The target is a NUMOD4 domain-containing protein from Phocaeicola dorei.

Target sequence: MAILSGSISKEIEIWKDIVGYEGLYQISNLGRVKSLKRYVPHFKGGLKVVPERIKTIFYQKDGRPRVELSKGNLNRKFLVYRLVAQAFIPNPNNYPCINHKDENPTNNSIENLEWCTHKYNMNYGTRTHRTAIAKYKPVGMYHPTLNVLMRVFDSIKETSSYFSVTESIVSKSLRSKSKTVKGYKLKFI

Starting nanobody, numbered sequentially along the chain: QVQLVESGGGLVQAGDSLRLSCAASGRTDSIIAMAWFRQAPGKEREFVAAIIFPGGVTYYADSVRGRFTISKDNAKNTVNLRMNSLKSEDTAIYYCAAFDLRLVDEDKPYQPYHYWGQGTQVTVSS

Computed backbone of the complex, before any changes:
Amino acid sequence: MAILSGSISKEIEIWKDIVGYEGLYQISNLGRVKSLKRYVPHFKGGLKVVPERIKTIFYQKDGRPRVELSKGNLNRKFLVYRLVAQAFIPNPNNYPCINHKDENPTNNSIENLEWCTHKYNMNYGTRTHRTAIAKYKPVGMYHPTLNVLMRVFDSIKETSSYFSVTESIVSKSLRSKSKTVKGYKLKFI
Amino acid sequence: QVQLVESGGGLVQAGDSLRLSCAASGRTDSIIAMAWFRQAPGKEREFVAAIIFPGGVTYYADSVRGRFTISKDNAKNTVNLRMNSLKSEDTAIYYCAAFDLRLVDEDKPYQPYHYWGQGTQVTVSS
Repeated sequence: MAILSGSISKEIEIWKDIVGYEGLYQISNLGRVKSLKRYVPHFKGGLKVVPERIKTIFYQKDGRPRVELSKGNLNRKFLVYRLVAQAFIPNPNNYPCINHKDENPTNNSIENLEWCTHKYNMNYGTRTHRTAIAKYKPVGMYHPTLNVLMRVFDSIKETSSYFSVTESIVSKSLRSKSKTVKGYKLKFI
Repeated sequence: QVQLVESGGGLVQAGDSLRLSCAASGRTDSIIAMAWFRQAPGKEREFVAAIIFPGGVTYYADSVRGRFTISKDNAKNTVNLRMNSLKSEDTAIYYCAAFDLRLVDEDKPYQPYHYWGQGTQVTVSS
């Protein structure tokens, strides 16, 4: 089954109050957040009607979906998948983290989310493999001023052996654009 | 049909605390918010704090945030304003106001409070 949305089968959207924001906001099993109709103080002394609206989901540099919720004069940002899990997925063991079963952080349906330990989340699926692959990436040695590629090494380990330095020194150079090793610039290829 | 009676005002020294109460009587089943306002001599009436009964959400003017606390006694139709760290500029007549859902005009996005008390004097001396 491709990730084809079933053209004739639709999941029924279910709404629940967000804990601590009862009467103000609800979260759905489909990852939408709704601002409920309410009355709030107006600077002229009365109350303003705030109509019901679907909240905009936004993403910061980490690529994770967030929503901003207001209560009184205070604004707070929340991760959408955490709101979904808190409302719809029982957590009897009081686990601290949420895992995406398909490793797609944009799929925040309840079927794709599970509570887990921090260790489980860090080691899930292909994450450890992706980290290990980075250790064996080819390393280019460049002339310090001409930026000409002079030599390619198969790994950080080969690079460190060539220069007779530790792997840590090579890794620090690759992390920092301003550092050289024995006068040469290094970067992954 | 709703009467609001403020109490708890008086003369206090700067730095002291004071507790105001507002009792609502009459047809109160449709009151969804209550608020405190104040008016110093020669100044316009200004918002102090409000509590919205659904959800229990509270709001404060910047001049009183962190010093004043509004609360509702659910066993009574009474709203309280606890005022800590009082300053001479807090000297004013404090008015209680109530917002009645039955009197809301659905065609207007902004609506004034519908009922007002007679006020209670708070005087803060140096």

All structures and binding outcomes here are computer predictions, not measurements.

Trial 1 changes P to E at position 109, in the binder's CDR3, and is predicted to be helpful. The starting design has no reliable binding pose, whereas E109 forms a backbone-to-backbone hydrogen bond with target V49. Proline lacks an amide hydrogen and restricts the backbone, so removing it may let the loop pair with this target strand. This design becomes the template, the best so far and the base for further changes.

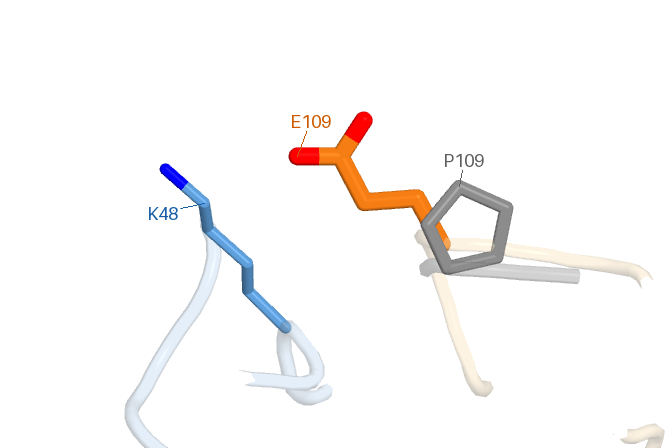
P to E at position 109 near target K48, with the old side chain gray, the new one orange and target residues blue. Throughout, dashed lines are the polar contacts of just the one model drawn; some don't hold up in repeat predictions, and the text doesn't count them.

Trial 2, A to L at position 33 in CDR1, is predicted to be harmful. A33 only grazes target L47, and with leucine the model cannot place the binder reliably. There may be too little room for a larger side chain. The template keeps A33.

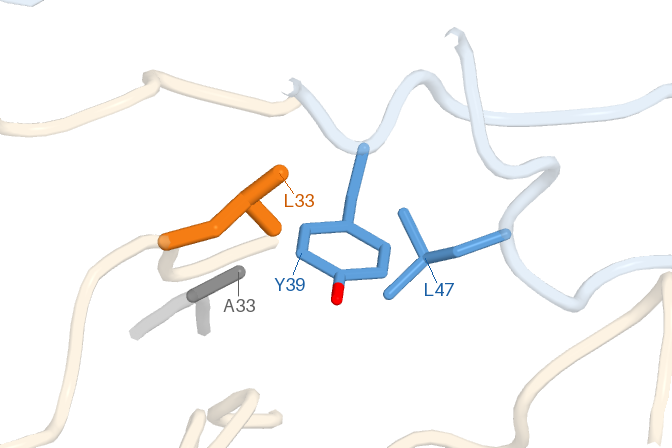
A to L at position 33, with target Y39 and L47.

Trial 3 tries I to F at position 32, also in CDR1, and the prediction is a harmful effect. I32 rests against target Y39, but F32 leaves no dependable pose. Although phenylalanine is also hydrophobic, its wide, rigid ring may fit this spot poorly. I32 stays.

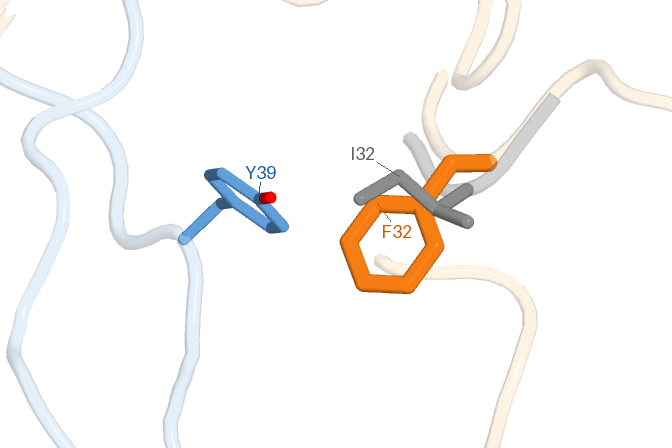
I to F at position 32, beside target Y39.

In trial 4, I to E at position 52 in CDR2 is predicted to be harmful. I52 lightly touches target Y39 and L47, and the pose becomes uncertain with glutamate. Placing a charge against these largely nonpolar side chains is probably costly. The template is unchanged.

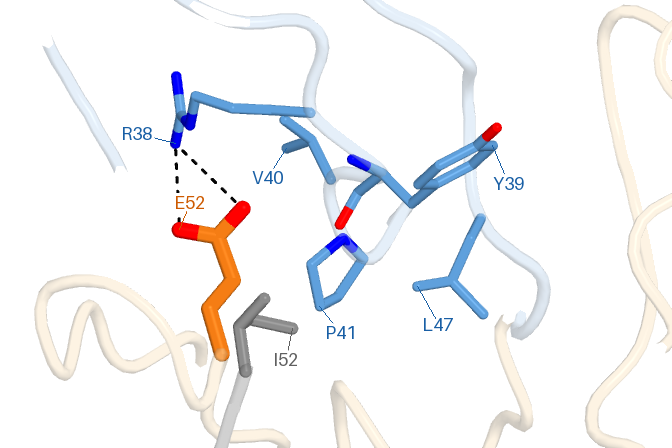
I to E at position 52, with target R38, Y39, V40, P41 and L47.

Trial 5 changes A to G at position 33, which is predicted to be harmless. The faint contact with target L47 disappears. Binder F47, A50 and I52 gain contact with target P41, while binder Y110 loses target K44 and binder Y113 loses target G45. These shifts appear to cancel out, and A33 is retained.

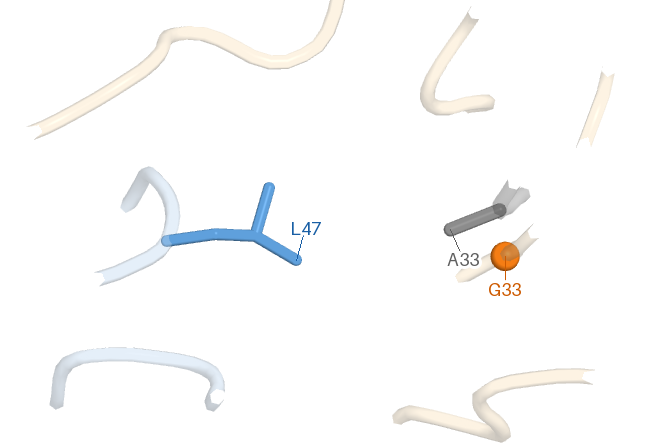
A to G at position 33, near target L47.

Trial 6, A to M at position 33, is predicted to be harmful. The light touch on target L47 again gives way to an uncertain pose. Since glycine is tolerated and both leucine and flexible methionine are not, size is the likely limit. The template keeps alanine.

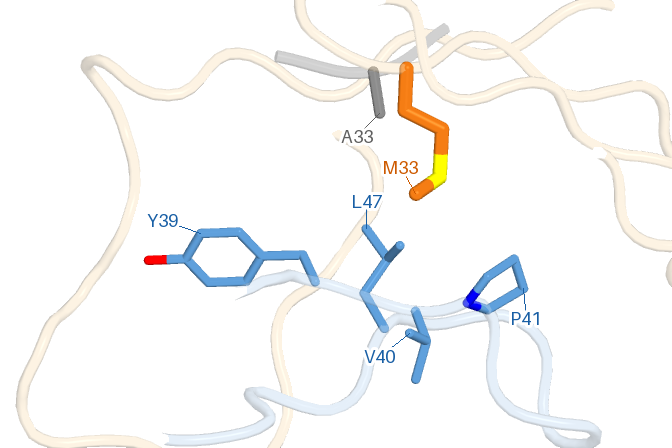
A to M at position 33, with target Y39, V40, P41 and L47.

Trial 7 combines T to H at position 58 in CDR2 with Q to T at position 111 in CDR3, and the pair is predicted to be helpful. T58 has no stable contact, while H58 brushes target G72 and N73. T111 keeps the backbone hydrogen bond that Q111 makes with target L47.

Nearby, binder E106 gains a hydrogen bond to target Y39 and contact with V49. Binder E109 trades its backbone bond with target V49 for a hydrogen bond to H42. CDR3 seems to settle differently, but neither change can be credited alone. Both enter the template.

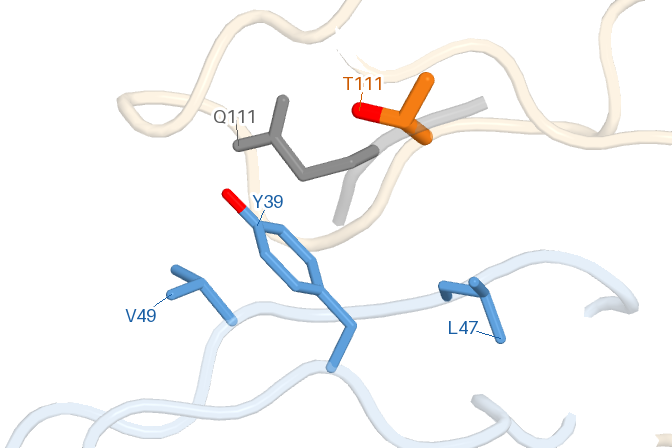
Q to T at position 111, with target Y39, L47 and V49.

For trial 8, Y to L at position 113 in CDR3, the predicted effect is harmful. Y113 lies across target G45, G46 and L47, whereas leucine reaches only G46. Binder E109 also stops packing against target H42, though binder F47 gains P41. Glycines leave the backbone exposed, and a flat ring probably covers this stretch better than a branched side chain. Y113 remains.

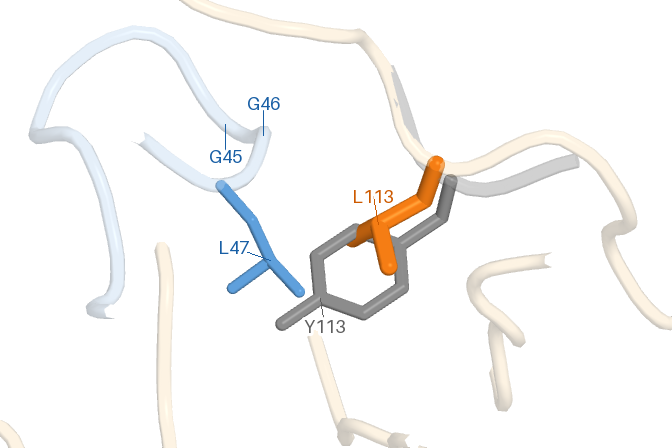
Y to L at position 113, with target G45, G46 and L47.

Trial 9 changes F to Y at position 53 in CDR2 and is predicted to be helpful. Neither residue makes a lasting contact with the target, but the neighboring binder I52 now packs against target Y39, V40 and P41. The benefit may come indirectly from a better-seated CDR2, though the contacts do not show how the added hydroxyl would cause that. Y53 joins the template.

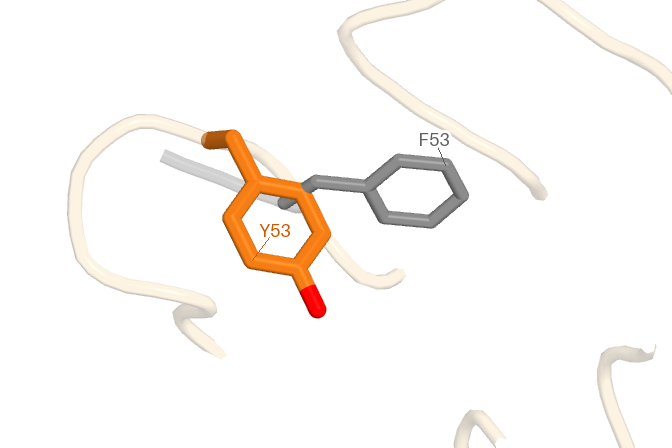
F to Y at position 53, with no target residue close enough to be drawn.

In trial 10, V to L at position 104 in CDR3 is predicted to be harmful. Leucine keeps valine's contact with target Y39 and adds V49, and binder P54 also reaches Y39. However, binder I52 loses its packing on target Y39, V40 and P41. The longer side chain may shift this strand away from CDR2, costing more than it adds. V104 stays.

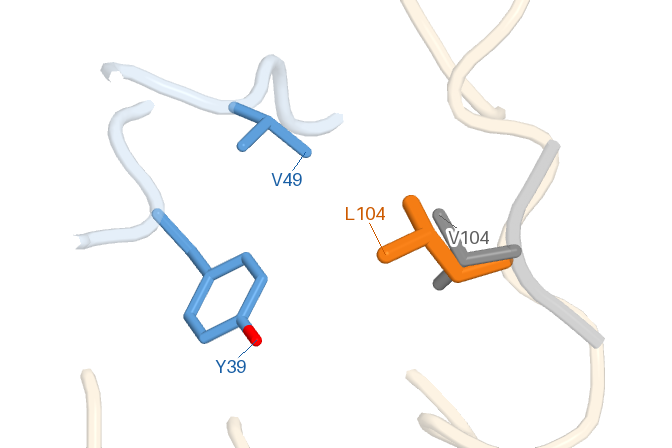
V to L at position 104, with target Y39 and V49.

Trial 11 pairs I to W at position 32 with E to I at position 106, and is predicted to be very harmful. In the template, I32 sits against target Y39, while E106 forms a salt bridge with target K37, hydrogen bonds to Y39 and packs on V49. No reliable pose survives. Tryptophan may crowd position 32, as phenylalanine seems to, and isoleucine cannot make glutamate's polar bonds. Their shares of the loss cannot be separated, and neither is kept.

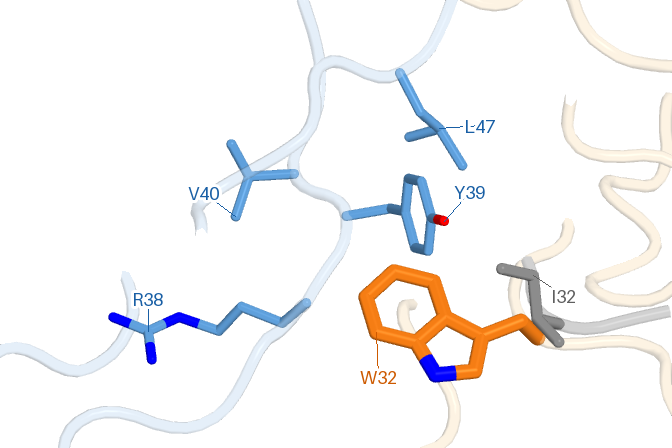
I to W at position 32, with target R38, Y39, V40 and L47.

Trial 12, Y to N at position 59 in CDR2, is predicted to be harmful. Y59 spans target P41 and G72, while asparagine touches only P41. Binder I52, P54 and V57 also lose contact with target Y39, G23 and K71, respectively. The short, polar side chain seems unable to bridge the two target segments, loosening CDR2. The template keeps Y59.

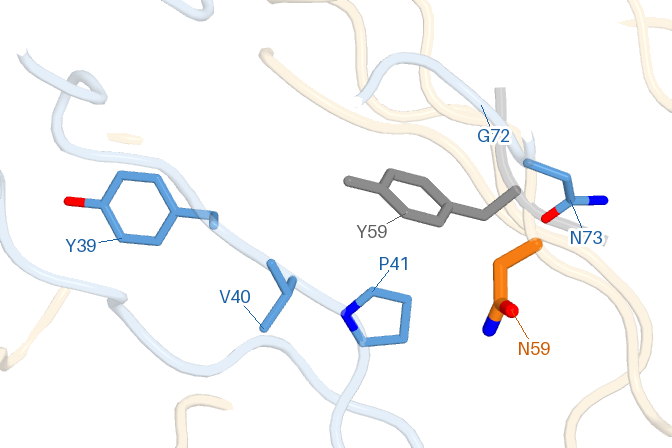
Y to N at position 59, with target Y39, V40, P41, G72 and N73.

A harmless result is predicted for trial 13, L to A at position 101 in CDR3. Alanine gives up leucine's contact with target Y39, and binder E106 loses its hydrogen bond to the same residue. Both interactions seem dispensable, perhaps because other binder side chains surround Y39. With no gain, L101 is retained.

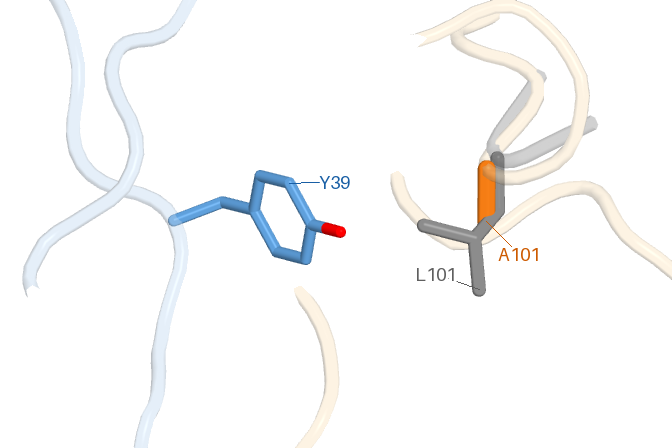
L to A at position 101, near target Y39.

Trial 14 changes Y to V at position 59, which is predicted to be harmful. Like asparagine, valine holds target P41 but misses G72, and binder I52 loses target Y39, V40 and L47. A small nonpolar residue thus falls short too, suggesting that reach matters here. The template is unchanged.

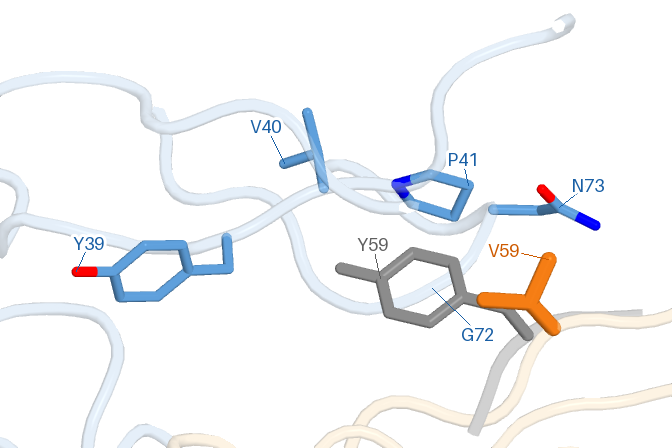
Y to V at position 59, with target Y39, V40, P41, G72 and N73.

In trial 15, Y to W at position 59 is predicted to be helpful. Tryptophan keeps tyrosine's contacts with target P41 and G72 and adds V40. The backbone of binder framework residue Y60 also gains a hydrogen bond to target N73. The larger ring system probably fills the space between the two target segments more fully, consistent with the losses from smaller residues. W59 enters the template.

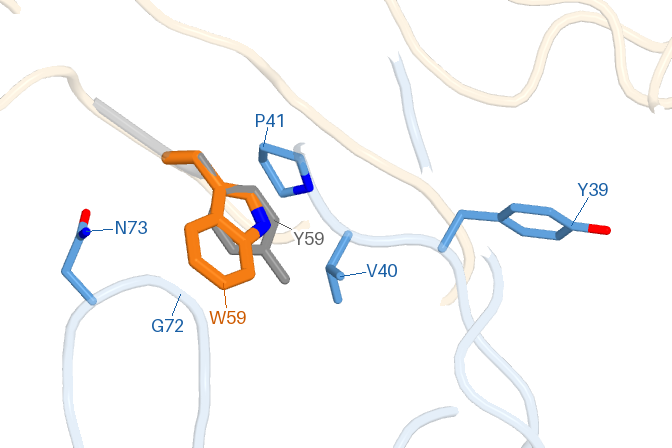
Y to W at position 59, with target Y39, V40, P41, G72 and N73.

Trial 16, Y to F at position 113, is predicted to be harmless. Phenylalanine loses target G45 but still covers G46 and L47, whereas leucine holds only G46. The ring and its reach to L47 therefore appear to matter more than the hydroxyl. Y113 stays.

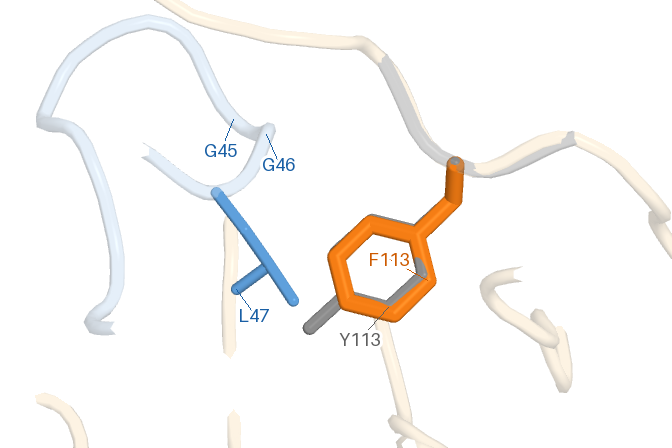
Y to F at position 113, with target G45, G46 and L47.

The best design is the template from trial 15, carrying Y53, H58, W59, E109 and T111. Its predicted binding is far better than that of the start, and the modelled interface is moderately confident.

Final sequence: QVQLVESGGGLVQAGDSLRLSCAASGRTDSIIAMAWFRQAPGKEREFVAAIIYPGGVHWYADSVRGRFTISKDNAKNTVNLRMNSLKSEDTAIYYCAAFDLRLVDEDKEYTPYHYWGQGTQVTVSS

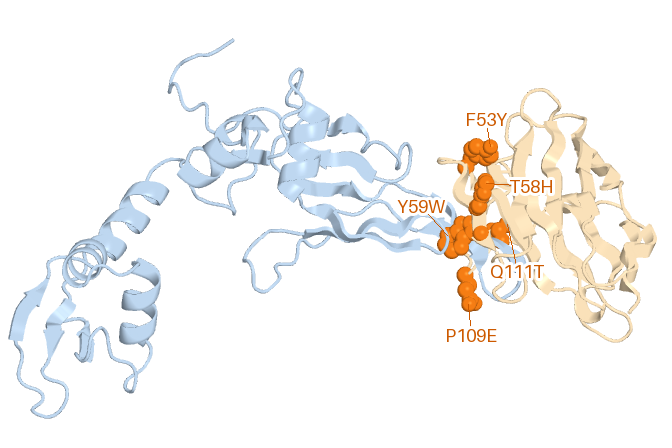
The final complex, with the target pale blue, the binder pale orange and the side chains that differ from the start as orange spheres.

The predictions favor a binder that covers the target's two strands and connecting loop from Y39 to V49, while also reaching K71 to N73. Around target Y39, they favor moderately sized aliphatic residues: binder I32, V104 and I52, the last also covering target V40 and P41. Binder L101 is less important. Position 59 does best with a large aromatic ring, tryptophan above tyrosine, to bridge target P41 and G72. Position 113 favors tyrosine or phenylalanine over target G46 and L47, and binder Y110 covers target H42, K44 and G46.

The modelled polar contacts come mainly from CDR3: binder T111 pairs its backbone with target L47, E109 bonds to target H42, and E106 meets target K37, though E106 is never changed alone. Tyrosine is preferred to phenylalanine at binder position 53, despite making no steady contact.

The predictions argue against proline at binder position 109, bulky rings at 32, side chains much larger than alanine at 33, a negative charge at 52, small residues at 59, and leucine at 104 or 113. They favor added bulk where it extends contact without disturbing the neighboring packing.